Researcher: A patch of strands and neighbouring loops on a DUF4402 domain-containing protein from Photobacterium is the surface our 63-residue minibinder covers.

The target sequence is MLRLYINNYLFAFLFISTNIFAIDFIEQENIIITVIESNYSQQVKFSKDNIENGSFSFKLKGKPNSYIRIDALKNNNNSIFIKNIKYRDGFNTKGLVAIDSKGYSKKLSIDGTIIIPANMKSGESVTSLMLHAEYVK

The starting binder is MSRYRITEEDRDGQYFLSAQIQFPDGSAILLPFAFEPDGPLTPEERRRYYAEAEAIVRAVAAQ

This is the structural model for those sequences.
């Protein structure tokens, strides 16, 4: 009787205490973007194979032995767009990111093309990339 | 509800801000910001860029 109550409270406590592991982006390498004022839009390619603009890379920290999906979303807070997104290193054949037993992914890399609108000033804030990450089954 | 963290970094003459937003459902968003001015940023310019980035981050986090 008492042991059953303890197990029930422990079971309910475990359900309440099951924390969702936070997904953390770590070891981020940034794209270098140079904006020169122009009367027409510009395209900036970033790729692991293109050393001019660098590559966008990072690792994930998360729940051990899990899978994470990454989606690139539009940032509606400015007029810069990304197209031709490719998920390169660190994504499996289903396009997912595996988290190892220590809670880390391999180094991930993403290719893309940034579209910079006409008449954008040099030194203006440039954020074209918004990455959403979530656990999958 | 959602929580965010903004980090600053100077790298190879480029001022960089990065924001991460963690949502209660366990999902997360990464928002990299890059600034490449024609010269060293003044303290006022850095503060302005940070404030602009934080306003965007707060808007996304409120979703």

How do they meet?

Modeller: The binder's third strand pairs, backbone to backbone, with the target strand around V126 to A133. Its second strand faces the target's I23 to I32, and its helix reaches the target's N77, G123 and M130. All structures and binding effects here are computer predictions, not measurements.

Researcher: What happens with the binder mutations Q22->D + I29->T?

Modeller: Predicted binding is about the same, so the start remains the running best. Binder D22 loses glutamine's hydrogen bond to the backbone of target I23, but binder Q20 picks one up. Binder T29 trades contact with target M130 and H132 for a hydrogen bond to H132. These exchanges may cancel out.

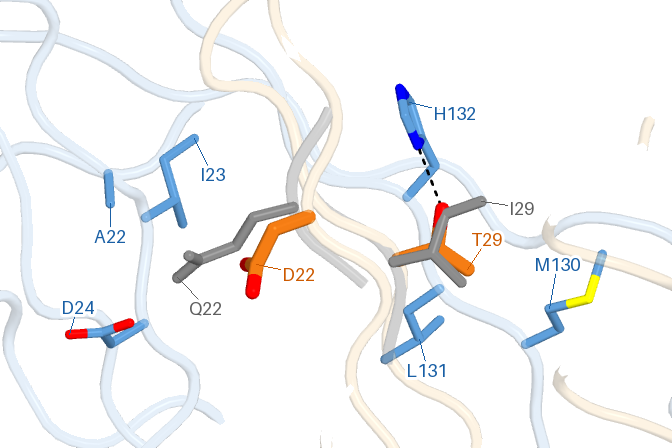
Q22->D + I29->T near target I23, M130 and H132, with old side chains gray, new ones orange and target residues blue. The close-ups each come from a single predicted structure, whose polar contacts are dashed; the description keeps to bonds found in a majority of the models.

Researcher: And F35->Q + E36->L?

Modeller: This candidate has weaker predicted binding and is dropped. Binder F35 rests against target S125, whereas glutamine only grazes target E124. Binder E36 touches target I33 and hydrogen-bonds to T34; leucine's side chain cannot make that bond and finds no lasting partner. The binder also shifts, and either mutation could be responsible.

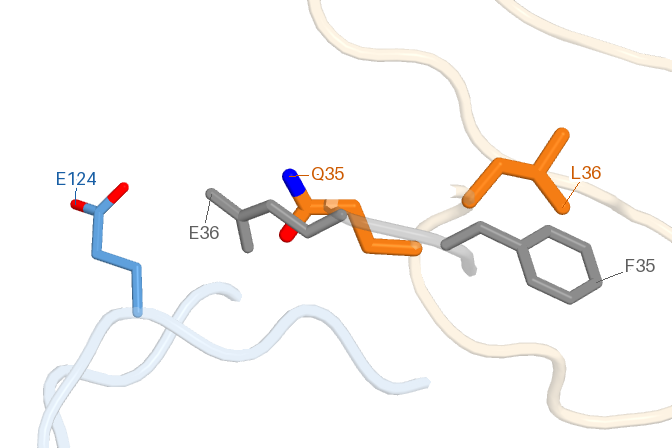
F35->Q + E36->L near target E124, with the old binder laid onto the new pose.

Researcher: What about P24->F + I29->S?

Modeller: Predicted binding hardly changes, and the running best stands. Binder residue 24 only brushes target I20, with either side chain. Binder S29 keeps contact with target M130 and hydrogen-bonds to H132. Together with the threonine candidate, this suggests that a small hydroxyl side chain can stand in for isoleucine.

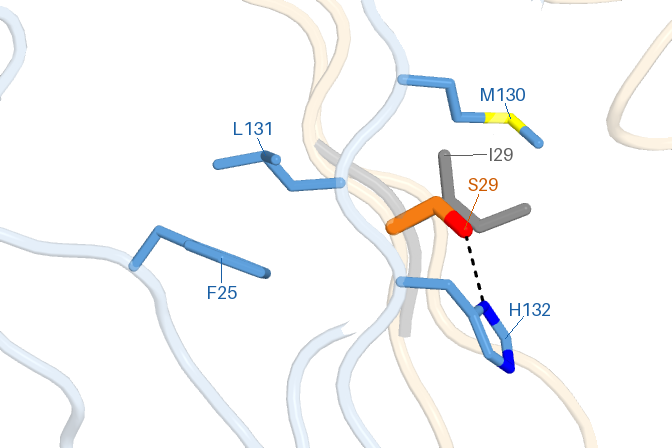
I29->S beside target M130 and H132.

Researcher: How does S27->M + I56->H fare?

Modeller: Predicted binding is weaker, so neither is kept. Binder S27 sits against target H132 and E134, which the longer methionine merely skims. On the binder's helix, H56 loses isoleucine's close contact with target N77, and V60 loses target M130. Both sites loosen, so the cost cannot be assigned to one.

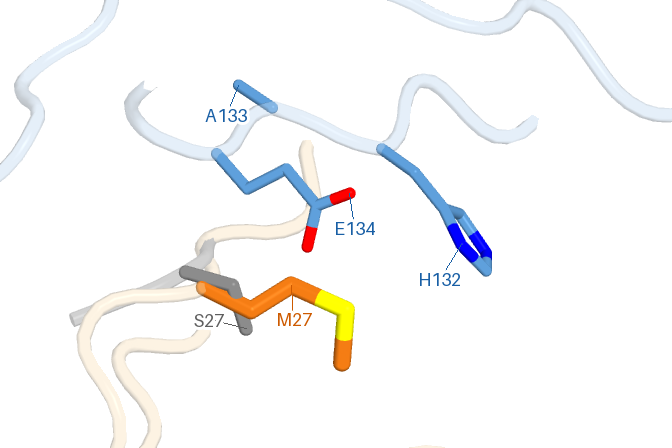
S27->M beside target H132, A133 and E134.

Researcher: What does A28->P + Y49->M do?

Modeller: It makes predicted binding much weaker and is discarded. Binder P28 retains alanine's contact with target I23 and a backbone bond to A133, and adds contact with F25. Proline lacks a backbone NH, however, which may suit this paired strand poorly. Binder M49 loses tyrosine's hydrogen bond to the backbone of target G123, and the salt bridge from binder R5 to target D24 also disappears.

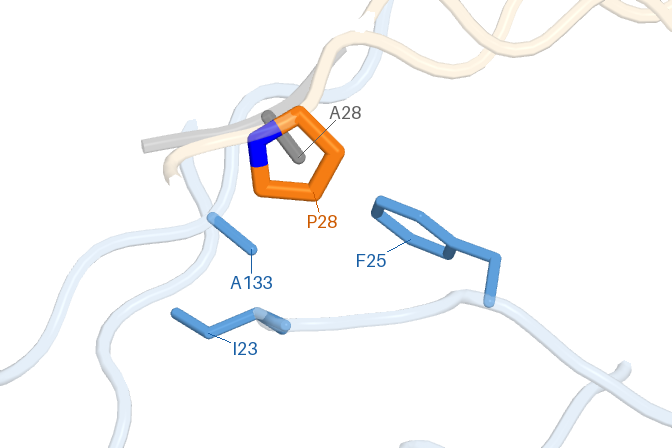
A28->P among target I23, F25 and A133.

Researcher: And P32->A + I56->L?

Modeller: There is no real change in predicted binding, so the start stays. Binder P32 lies against target F56 and L129. Alanine keeps the F56 contact and, having a backbone NH, can hydrogen-bond to the backbone of L129. Binder L56 loses target N77, though, and binder S18 loses its bond to target Q28, perhaps offsetting the gain.

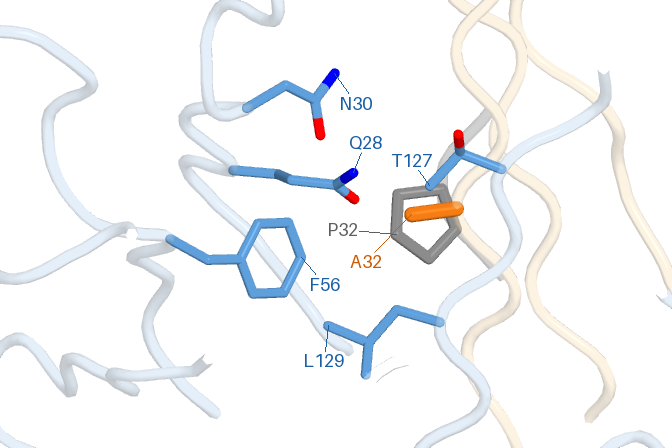
P32->A near target F56 and L129.

Researcher: What comes of A28->Y + P37->H?

Modeller: Much weaker predicted binding, and the pair is set aside. No reliable placement of the binder emerges, so its new contacts are unknown. Binder P37 has no lasting target contact to lose, while A28 lies against target I23 within the strand pairing. I suspect tyrosine is too bulky there, but that is an inference.

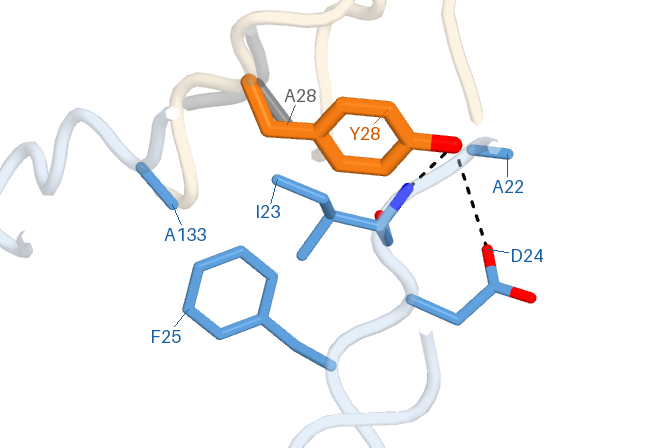
A28->Y near target I23, F25 and A133.

Researcher: How about G26->I + S27->H?

Modeller: Predicted binding is far weaker, and the running best is unchanged. Binder G26 lightly touches target I20, F21, I23 and Y135, next to S27's contacts with H132 and E134. This candidate's binding arrangement is too uncertain to interpret. Larger side chains might crowd this end of the strand, or the backbone might need glycine's flexibility.

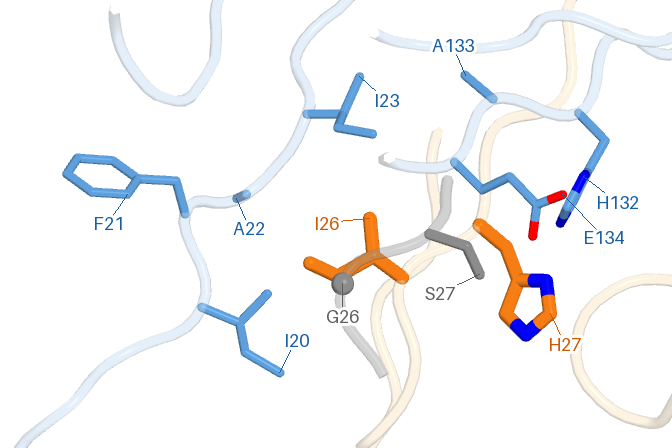
G26->I + S27->H near target I23, H132 and E134, with the candidate laid onto the earlier design's pose.

Researcher: What about F35->M + E52->K?

Modeller: Predicted binding stays about level, so neither is adopted. Binder M35 only brushes target S125, where phenylalanine makes closer contact. Binder K52 reaches target V126, whereas glutamate just grazes S125. The new contact may compensate for the diminished one.

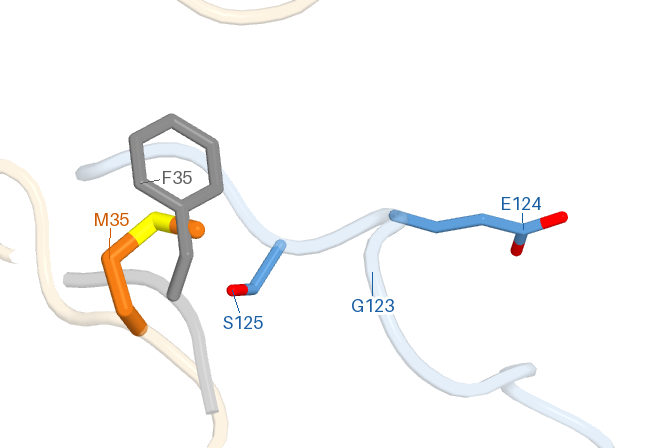
F35->M beside target G123, E124 and S125.

Researcher: And A34->S + E36->Q?

Modeller: Predicted binding is stronger, and this becomes the running best. Binder S34 keeps alanine's backbone bond to target V126. Binder Q36 gives up glutamate's contact with target I33 and its bond to T34, but still touches T34 and hydrogen-bonds to the backbone of V35. Its own backbone bonds to target S122 and G123. Unlike glutamate, glutamine's side chain can donate hydrogen bonds, which may help here, though neither mutation is seen alone.

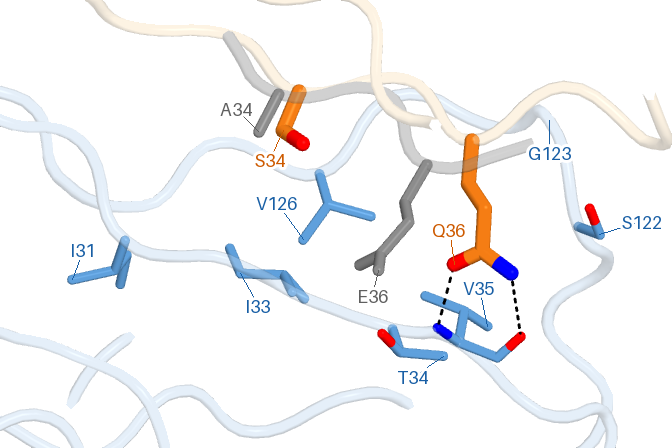
A34->S + E36->Q near target T34, V35, S122, G123 and V126.

Researcher: On that design, what does S34->E + F35->R do?

Modeller: Predicted binding becomes much weaker, so both are rejected. Binder E34 loses the backbone bond to target V126 and touches N78 instead. Binder R35 has no stable partner, whereas F35 in the running best lies against target E124 and S125. The binder moves, suggesting that this long, charged pair disrupts the strand pairing.

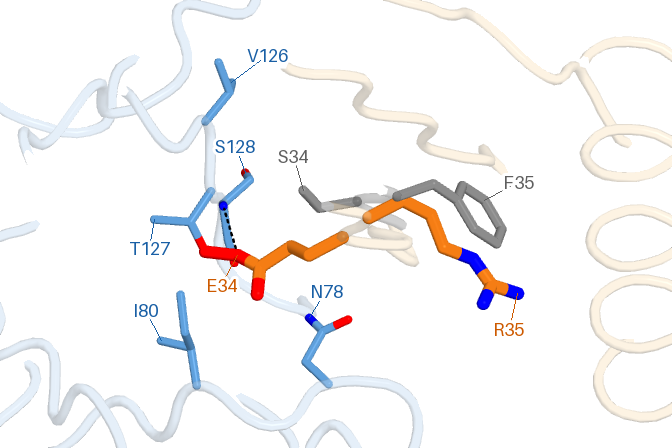
S34->E + F35->R near target N78 and V126, with the old binder laid onto the new pose.

Researcher: What about S27->N + P37->Q?

Modeller: Weaker predicted binding leaves the running best in place. Binder N27 keeps serine's contact with target E134 but not H132. Binder Q37 loses proline's slight touch on target S122, and neighbouring binder D38 loses its hydrogen bond to that serine. Proline's rigidity may help position this loop.

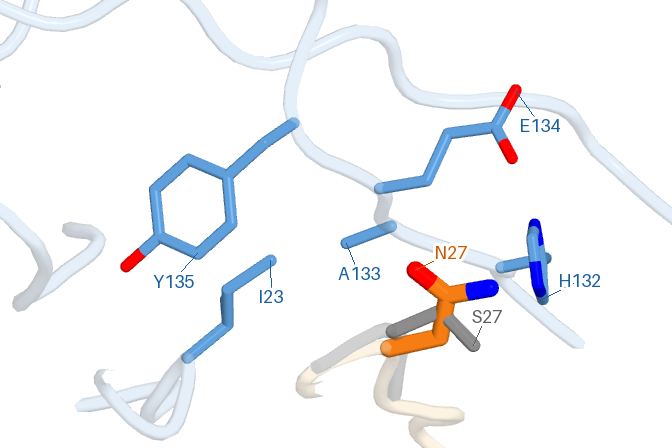
S27->N beside target H132 and E134.

Researcher: And S27->G + F35->M?

Modeller: Predicted binding is weaker here, and neither carries forward. Binder G27 loses target H132 and E134, while M35 only skims target I33 and S125. Binder S34 also loses its backbone bond to target V126 and contacts I31 instead. Methionine at 35 appears earlier without a net cost, but in a different background, so it cannot simply be blamed.

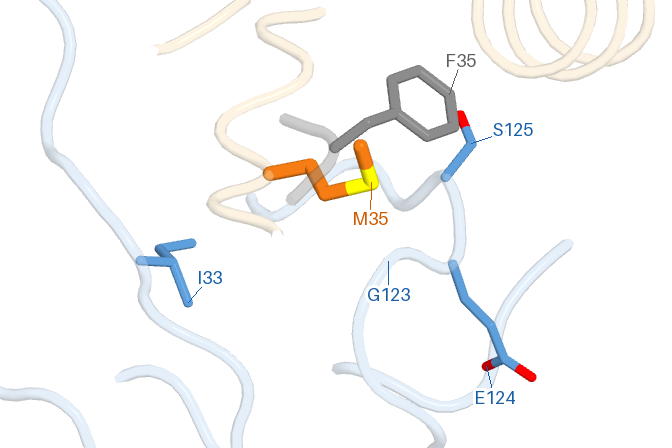
F35->M near target I33, E124 and S125.

Researcher: How does F33->L + F35->L do?

Modeller: This pair gives weaker predicted binding and is not retained. Binder L33 contacts target T127 more closely than phenylalanine does in the running best, but L35 only grazes target G123 to S125. Binder Q14 also loses its hold on target I33. Leucine may cover this stretch less well than a broad aromatic ring.

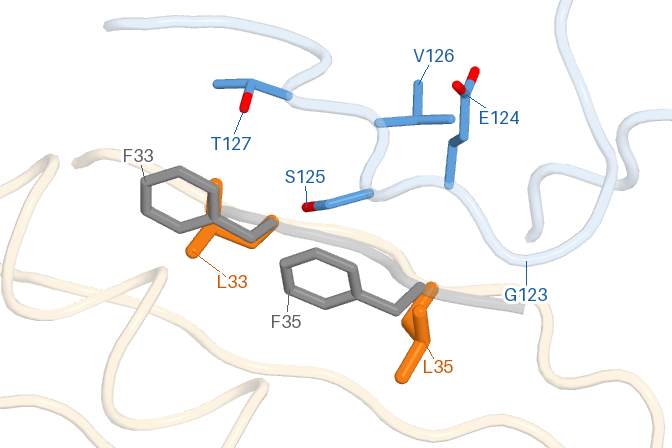
F33->L + F35->L along target G123 to T127.

Researcher: What happens with F16->I + F33->Y?

Modeller: Predicted binding comes out weaker, so the running best holds. Binder I16 largely loses phenylalanine's contact with target N30, and binder Q14 again lets go of target I33. Binder Y33 gains closer contact with target V126 and T127. As with leucine, closer contact at 33 does not ensure a better candidate.

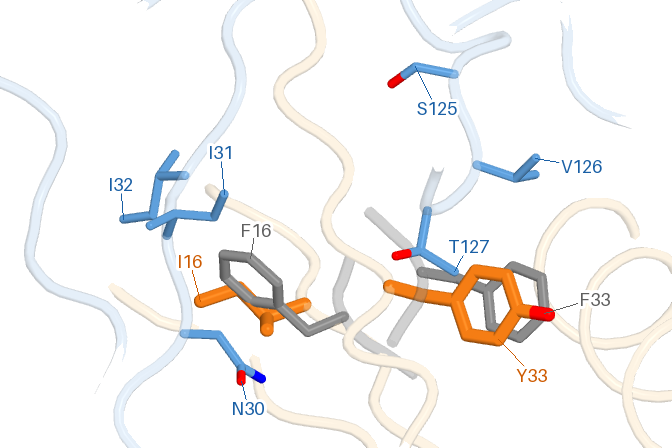
F16->I + F33->Y near target N30, I32, V126 and T127.

Researcher: And P32->S + A59->R?

Modeller: Predicted binding is stronger, making this the running best. Like alanine, binder S32 keeps target F56 and gains a backbone bond to L129, but its hydroxyl also hydrogen-bonds to target Q28 and N30. Binder S34's backbone bond moves from target V126 to T127, and binder F33 and F35 settle against target S128 and V126. Binder residue 59 only brushes target N77 before and after. Serine is therefore the likelier cause, although it is not isolated.

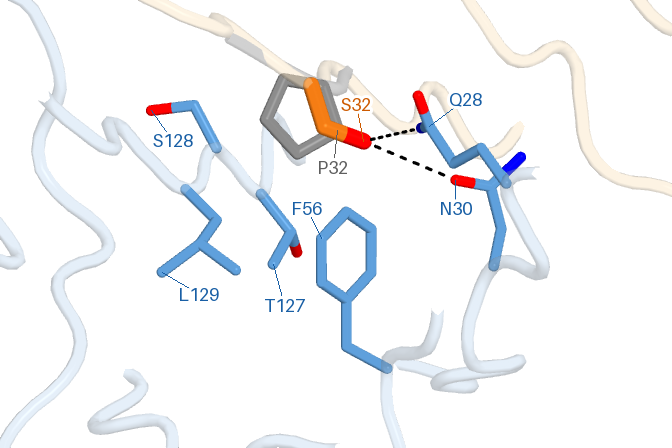
P32->S among target Q28, N30, F56 and L129.

Researcher: Which design is best overall?

Modeller: That last one, carrying P32->S + A34->S + E36->Q + A59->R. Its predicted binding is much stronger than the start's, and its modelled interface is confident.

Its sequence is MSRYRITEEDRDGQYFLSAQIQFPDGSAILLSFSFQPDGPLTPEERRRYYAEAEAIVRRVAAQ

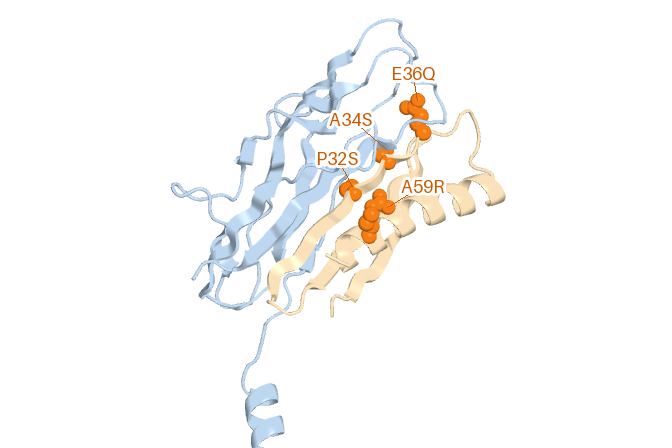
The final complex, with the target pale blue, the binder pale orange and side chains that differ from the start as orange spheres.

Researcher: So what does this target want from a binder?

Modeller: The predictions favor an unbroken partner strand, with binder residues 28, 30, 32 and 34 bonding to the backbone of target A133, L131, L129 and T127. Binder L30 supplies hydrophobic contact with target F25, F56 and L131. Serine at binder 32 and glutamine at 36 add hydrogen bonds, while binder R5, S18, Q20, D38 and Y49 provide further polar anchors.

Because the mutations come in pairs, individual preferences are tentative. On the binder, the predictions favor keeping G26, S27, A28 and S34 small, retaining phenylalanine at 16, 33 and 35, and leaving P37 in the loop. Position 29 tolerates serine or threonine. They argue against proline or a large ring at 28, bulk at 26 and 27, long charged side chains at 34 and 35 together, and side chains at 36 or 49 that give up their hydrogen bonds.